User: The target is the protein component of ribonuclease P from Clostridia, and the binder is an 86-residue minibinder.

Target: MKVPEKIKKNYLFKKVYSKGKYYAESCLVLYVLKNNEDTNKVGYSVSKKIGNSVKRNRVKRLMRENFRKISDKIKPGYLIVFTARPKSSEASYYDIEREMINAVKRARLFKEDVE

Starting binder: MTKEEKKELKKVYKEQAKQIKEYKKELEEKGLNASDVQTMLDLFNAFHDSVIDDPDESEFDLQGAKEFLGIFLNRARKAYEKVMAQ

Here is the predicted structure of the unmutated complex.
């Protein structure tokens, strides 16, 4: 069995889901695993239970945009996966922001804050 | 994945989703906390759907995708057993 460099997504999800910890919110789940690298790697998962492709793409973009805003405040060296739950179909940008921040805090992923 | 491989994965997914839903149903009928089982079902559904409908996020072969579904099924079973043992 070979695992070429370009299929690292399979490796990322396998490590996170087998060995990582999860932090559940009402509209999303954060899965994290510390690894031995200096950078973060992020994945996003969205179920058909959320709705049609327009709704799923919207939720994915909201998660991606919200994480982008805080990504420089995140400790390096983590494998990170956000999964949208069915309730996210009706979530606002601010609902996802709040729950993402809460999940990240519970996972202790924020760097020590600046004063 | 090919169209035939996606069809095979969907069959496995439906069979295993039924098992997770039965765990959830039993806990709910007994008035027990099913939140961890529900979380695993949500992750299970999202993983399957991302493999089938979102090629930009992942490229899994059939065997790998089945292996990941099995991880979530096993975690759902363990969550169910933990609640039942309380």
């Amino acid at each position: 069995m070979k695992v070429p460099e370009k299929i690292k997504k399979n490796y990322l999800f396998k490590k996170v889901y087998s060995k990582g910890k999860y932090y559940a919110e009402s509209c999303l789940v954060l899965y994290v695993l510390k690894n031995n690298e200096d950078t973060n790697k992020v994945g996003y998962s969205v179920s058909k239970k959320i709705g049609n492709s327009v709704k799923r793409n919207r939720v994915k973009r909201l998660m991606r945009e919200n994480f982008r805003k805080i990504s420089d405040k995140i400790k390096p060296g983590y494998l990170i996966v956000f999964t949208a739950r069915p309730k996210s179909s009706e979530a606002s940008y601010y609902d996802i922001e709040r729950e993402m921040i809460n999940a990240v805090k519970r996972a202790r992923l924020f760097k020590e804050d600046v004063e | 994945m090919t169209k035939e491989e996606k069809k095979e994965l969907k069959k496995v997914y439906k069979e295993q989703a039924k098992q997770i839903k039965e765990y959830k149903k039993e806990l709910e009928e007994k008035g027990l906390n099913a939140s961890d089982v529900q979380t695993m079902l949500d992750l299970f559904n999202a993983f399957h759907d991302s493999v089938i409908d979102d090629p930009d996020e992942s490229e899994f072969d059939l065997q790998g995708a089945k292996e990941f579904l099995g991880i979530f099924l096993n975690r759902a079973r363990k969550a169910y057993e933990k609640v039942m043992a309380q």

What is the site like?

Advisor: It combines aromatic side chains and exposed strands with many lysines and arginines. Binder helix 2 lies across the strands, an acidic loop follows, and helix 3 meets target Phe13, Lys14 and Tyr17. All structures and outcomes here are computed predictions rather than observations. Each step is compared with the reference, the best design so far.

User: What does T39E/D49Y do to the starting binder?

Advisor: The modelled interface deteriorates sharply. In the reference, these helix 2 residues make hydrogen bonds: Thr39 to target Arg85, and Asp49 to target Ser47 and the Lys48 backbone. Larger side chains may not fit, but the variant cannot be placed reliably, so its contacts are unknown.

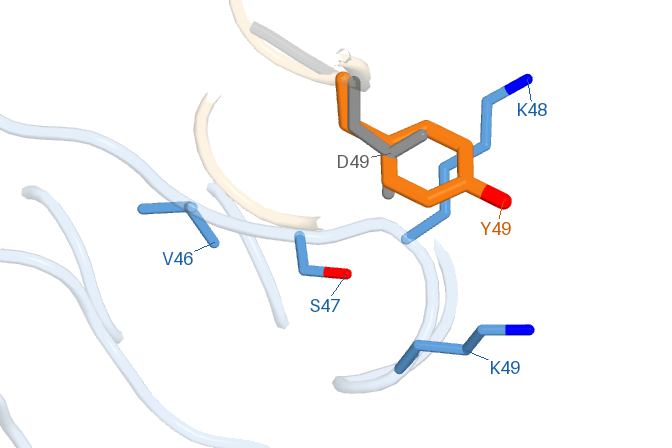
D49Y, overlaid on the reference pose, with the old side chain gray, the new one orange, and target Ser47 and Lys48 blue. The close-ups each come from a single predicted structure, whose polar contacts are dashed; the text counts only contacts that most of the models share.

User: What about D49E/F60I?

Advisor: The modelled interface deteriorates. Binder Glu49 keeps the hydrogen bond to target Ser47 but loses that to the Lys48 backbone, perhaps because it is too long. In the binder's loop, Ile60 touches target Asn10 as phenylalanine does, though neighbouring Glu59 loses its backbone bond there.

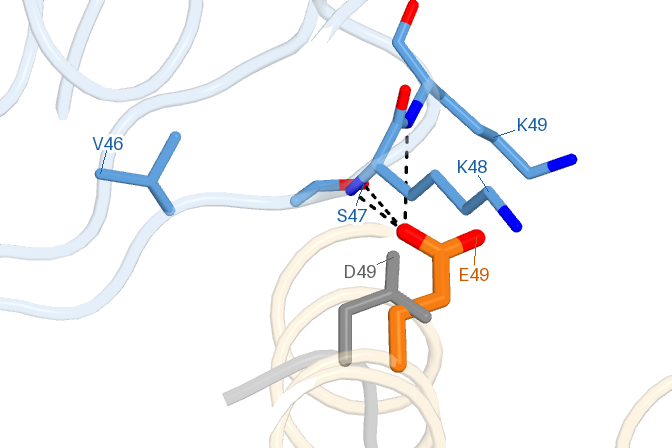
D49E beside target Ser47 and Lys48.

User: And D42L/F60W?

Advisor: There is a large deterioration, with no dependable pose. Leucine cannot replace the salt bridge from Asp42, in binder helix 2, to target Arg85, and tryptophan may crowd target Asn10. Either could be responsible.

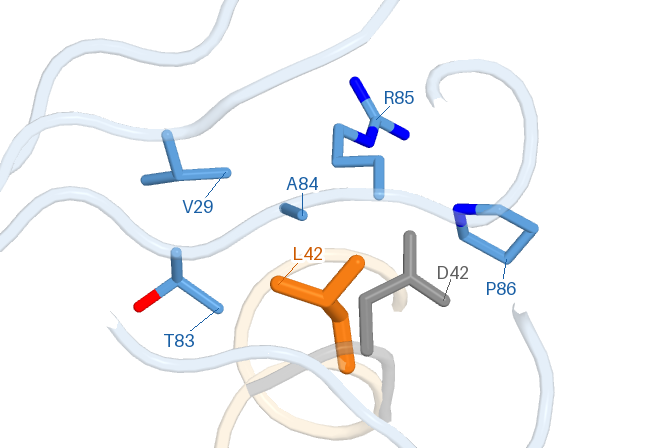
D42L near target Thr83, Arg85 and Pro86.

User: How does D42E/D53L/F60N fare?

Advisor: The modelled interface deteriorates greatly, and the binder's placement is uncertain. Its position 42 stays acidic but lengthens, 53 loses the charge that pairs with target Lys48, and 60 loses the ring resting on target Asn10. Their effects cannot be separated.

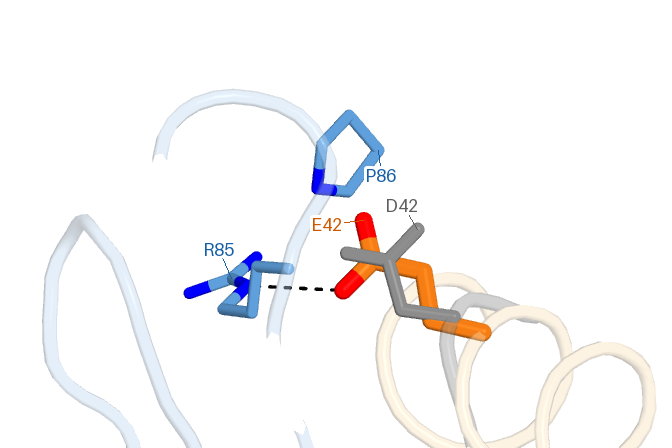
D42E beside target Arg85 and Pro86.

User: What happens with F72Y?

Advisor: The modelled interface deteriorates. Tyr72, in binder helix 3, still touches target Tyr17 and adds packing and a hydrogen bond with Tyr31. However, binder Asp36 loses its bond to target Tyr22, and binder Thr39 leaves target Val29. Accommodating the hydroxyl may disturb helix 2.

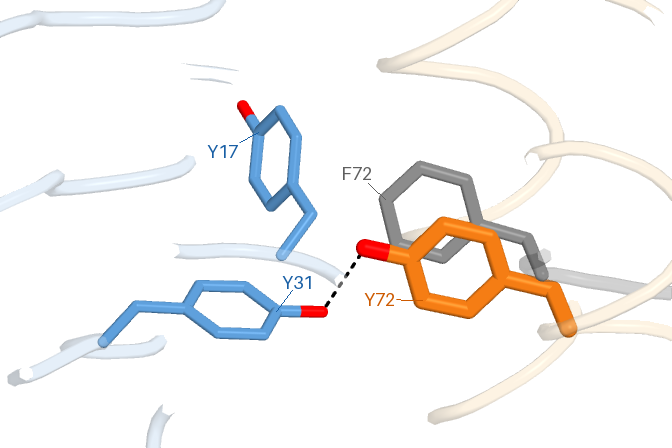
F72Y with target Tyr17 and Tyr31.

User: And F60I alone?

Advisor: The modelled interface is essentially unchanged, so the reference stays. Either side chain rests against target Asn10, suggesting the ring is dispensable. This points to D49E as the likely liability in the earlier pair.

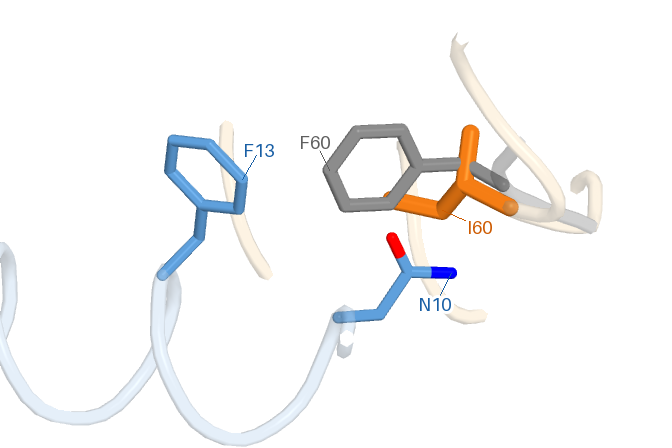
F60I beside target Asn10 and Phe13.

User: What does M40F/D42I/D49Y give?

Advisor: A steep deterioration, without a trustworthy pose. Binder helix 2 gives up the carboxylates that engage target Arg85 and Ser47, while a rigid ring replaces the flexible methionine against target Tyr22. The lost polar contacts are a plausible cause, though none is isolated.

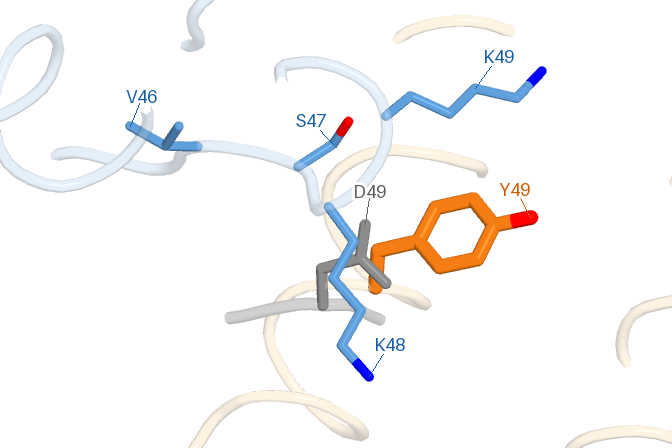
D49Y near target Val46 through Lys49.

User: What about D49N by itself?

Advisor: The modelled interface deteriorates, and no reliable arrangement emerges. Asparagine is close to aspartate in size, but is neutral and swaps an acceptor oxygen for a donor group. Binder position 49 therefore seems to need a carboxylate beside target Ser47 and Lys48.

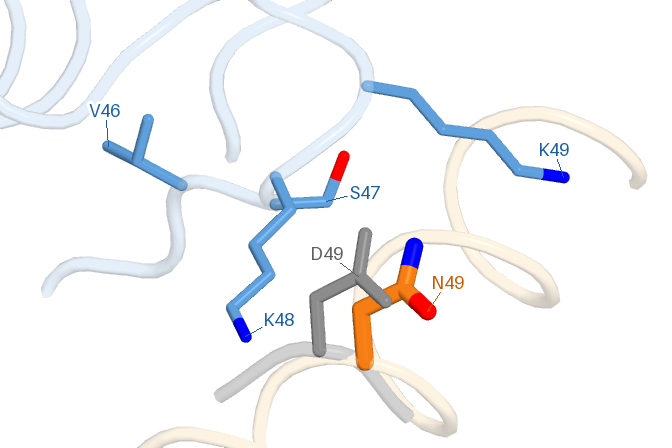
D49N next to target Ser47 and Lys48.

User: And E57Y?

Advisor: The modelled interface improves greatly, making this the reference. In the binder's loop, Glu57 forms a salt bridge with target Lys60; Tyr57 instead lies against target Phe13 and hydrogen-bonds to the Tyr44 backbone. Binder Ser50 also gains a bond to target Ser45, and binder Asp56 pairs with target Lys6. A ring with a polar tip may anchor the loop better than a flexible charge pair.

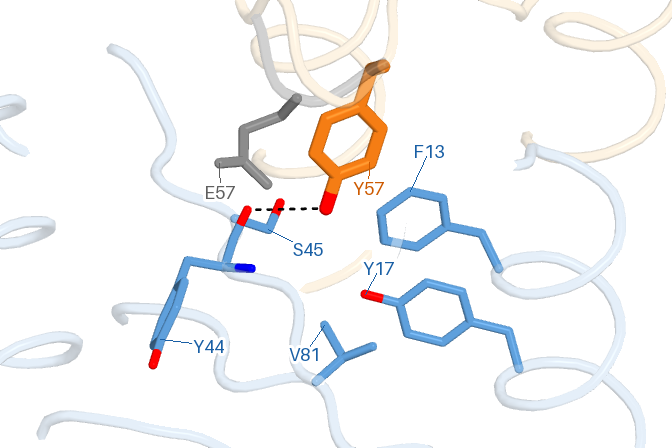
E57Y near target Phe13 and Tyr44, with the old binder overlaid on the new pose.

User: With Tyr57 carried forward, what does L43Y/D53Y do?

Advisor: It makes the modelled interface deteriorate severely. Leu43, in binder helix 2, nestles among target Val29, Tyr31 and Thr83; tyrosine leaves Val29 and bonds to target Tyr17. Binder position 53 trades its salt bridge, now with target Arg56, for contact with Lys48. Hydrogen bonds to target Ser45 and Arg85 disappear, suggesting the added bulk shifts the helix.

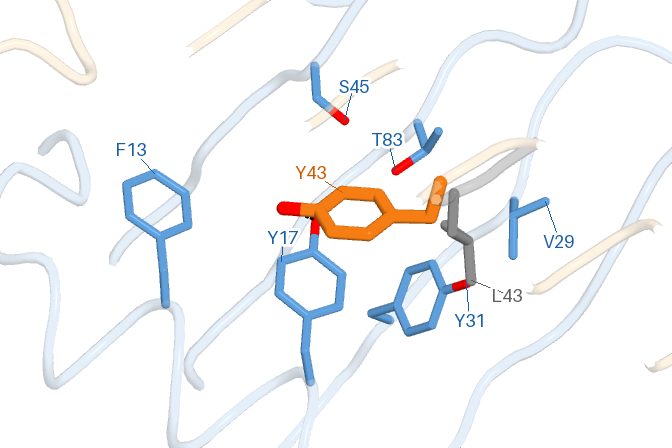
L43Y among target Tyr17, Val29, Tyr31 and Thr83.

User: How about F60I/D61T?

Advisor: The modelled interface improves, and both substitutions join the reference. Binder Ile60 preserves packing with target Asn10 and Phe13, while binder Thr61 only grazes Asn10, where aspartate has no lasting contact. Binder Phe47 and Ser50 gain hydrogen bonds to target Ser45 and Val46, respectively, so the loop may let helix 2 settle better. The earlier neutral F60I hints that D61T matters, but that step lacks Tyr57.

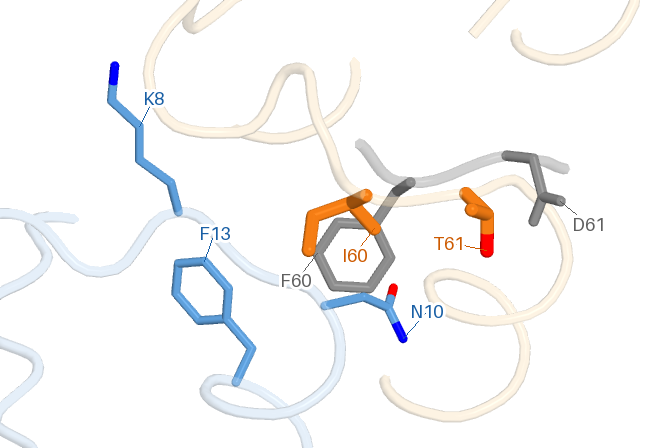
F60I/D61T beside target Lys8, Asn10 and Phe13.

User: What comes of A46W/D56W?

Advisor: The modelled interface deteriorates drastically, leaving no credible pose. Ala46, in binder helix 2, sits tightly against target Ser45 through Ser47, probably with no room for tryptophan. The loop substitution also removes the charge that pairs with target Lys6 and Lys60.

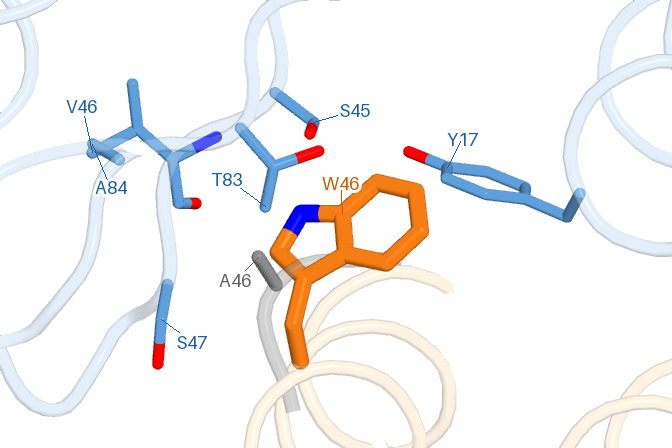
A46W near target Ser45, Val46 and Ser47.

User: And D53M?

Advisor: The modelled interface holds about level, and the reference keeps Asp53. Methionine replaces the salt bridge to target Arg56 with packing along Lys48 and Arg56. Their long side chains offer nonpolar surface, which may compensate.

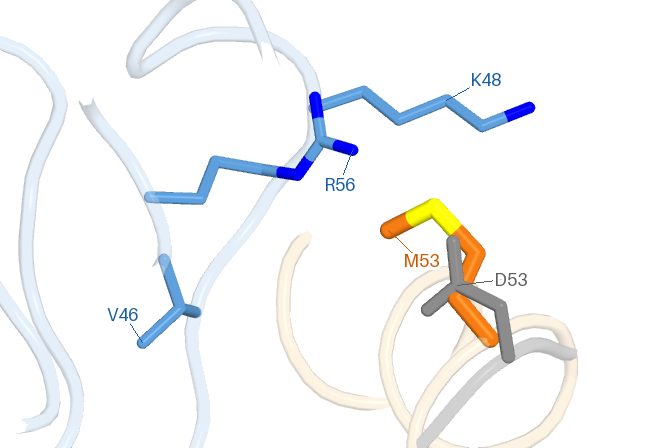
D53M with target Lys48 and Arg56.

User: What does I60Q do?

Advisor: A large deterioration follows. Binder Gln60 hydrogen-bonds to target Asn10 but loses isoleucine's packing there and on Phe13. Binder helix 2 also loses packing with target Val46 and Tyr17. A polar bond apparently cannot replace hydrophobic contact at this position.

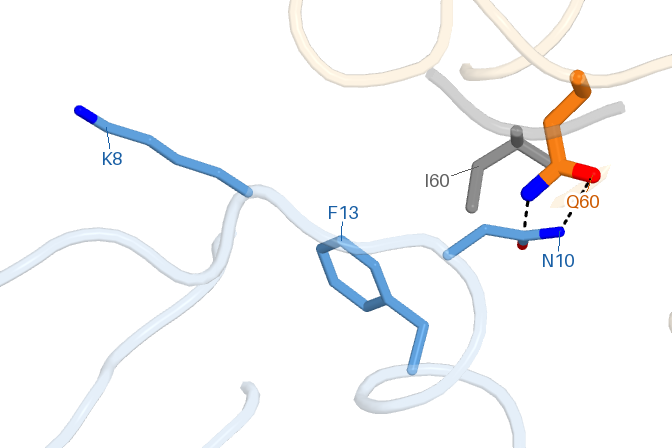
I60Q beside target Asn10 and Phe13.

User: How does D36L/A46M turn out?

Advisor: The modelled interface deteriorates heavily. Leu36, in binder helix 2, makes fuller contact with target Tyr22 than aspartate does. Binder Met46 reaches target Thr83 but leaves Ser47, and the backbone bonds from binder positions 46 and 47 to target Ser45 vanish. Methionine plausibly props the helix away, although it is not tested alone.

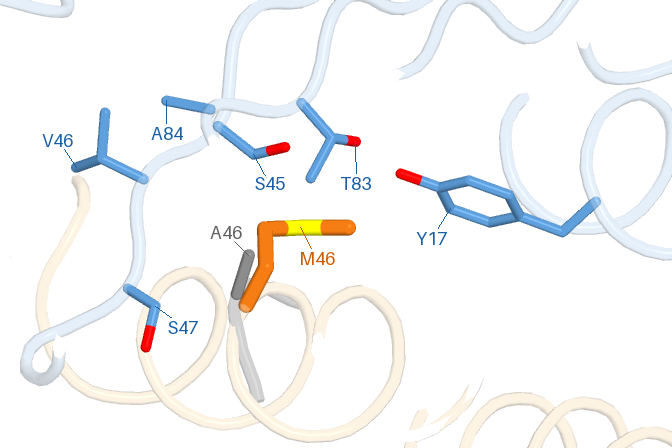
A46M near target Ser45, Val46 and Thr83.

User: And M40L/F68I/F72L?

Advisor: The modelled interface improves, and this becomes the reference. Binder Leu40 and Leu72 retain the contacts with target Tyr22 and Tyr17, respectively. In binder helix 3, Ile68 keeps target Phe13 and Lys14 while exchanging Asn10 for Tyr17. Binder Phe47 moves from target Tyr17 to Phe13, and binder Asp36 and Thr61 gain bonds to target Tyr22 and Asn10. Aliphatic side chains may fit this aromatic surface more snugly, but the credit belongs to the group.

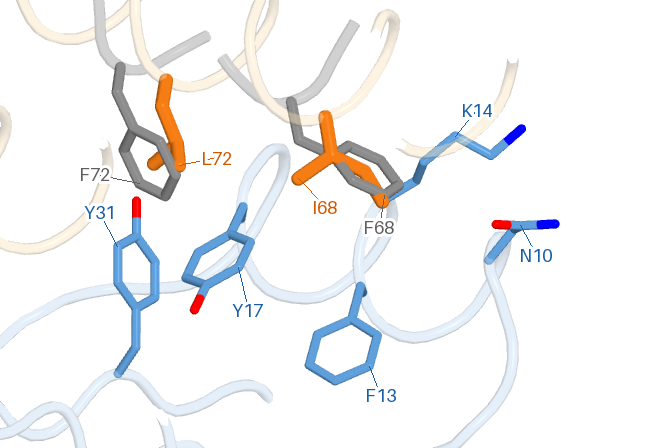
F68I/F72L with target Phe13, Lys14 and Tyr17.

User: Which design is best overall?

Advisor: The one carrying M40L/E57Y/F60I/D61T/F68I/F72L. Its modelled interface improves greatly over the start and is predicted with confidence.

Final binder: MTKEEKKELKKVYKEQAKQIKEYKKELEEKGLNASDVQTLLDLFNAFHDSVIDDPDYSEITLQGAKEILGILLNRARKAYEKVMAQ

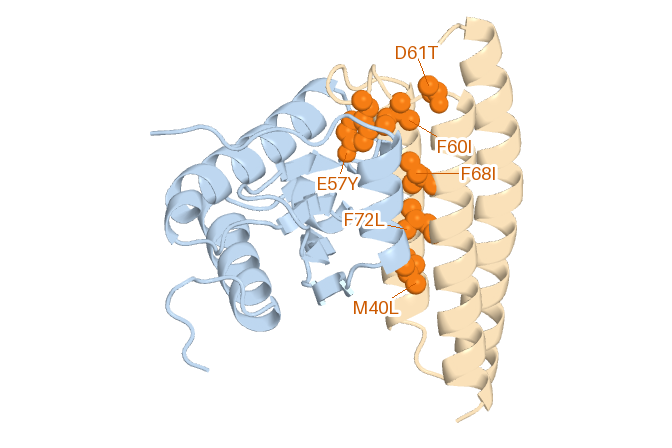
The final complex, with the target pale blue, the binder pale orange, and side chains that differ from the start as orange spheres.

User: What does this target want from a binder?

Advisor: Along binder helix 2, the predictions favor a close fit: small Ala46 against target Ser45, Leu43 on the strands, and short, charged Asp49 at target Ser47 and Lys48. Binder Thr39 and Asp42 supply polar partners for target Arg85. Of these binder positions, only 49 is tested alone.

In the binder's loop, they favor Tyr57, reaching target Phe13 and the Tyr44 backbone, and a hydrophobic residue at 60, accompanied by Thr61. Position 53 accepts aspartate or methionine. Binder Leu40, Ile68 and Leu72 together suit the target's aromatic side chains.

The predictions argue against bulk at binder positions 43 and 46, replacing Asp49, glutamine at 60 and tyrosine at 72. An added hydrogen bond appears to be a poor trade when it unsettles the contacts around it.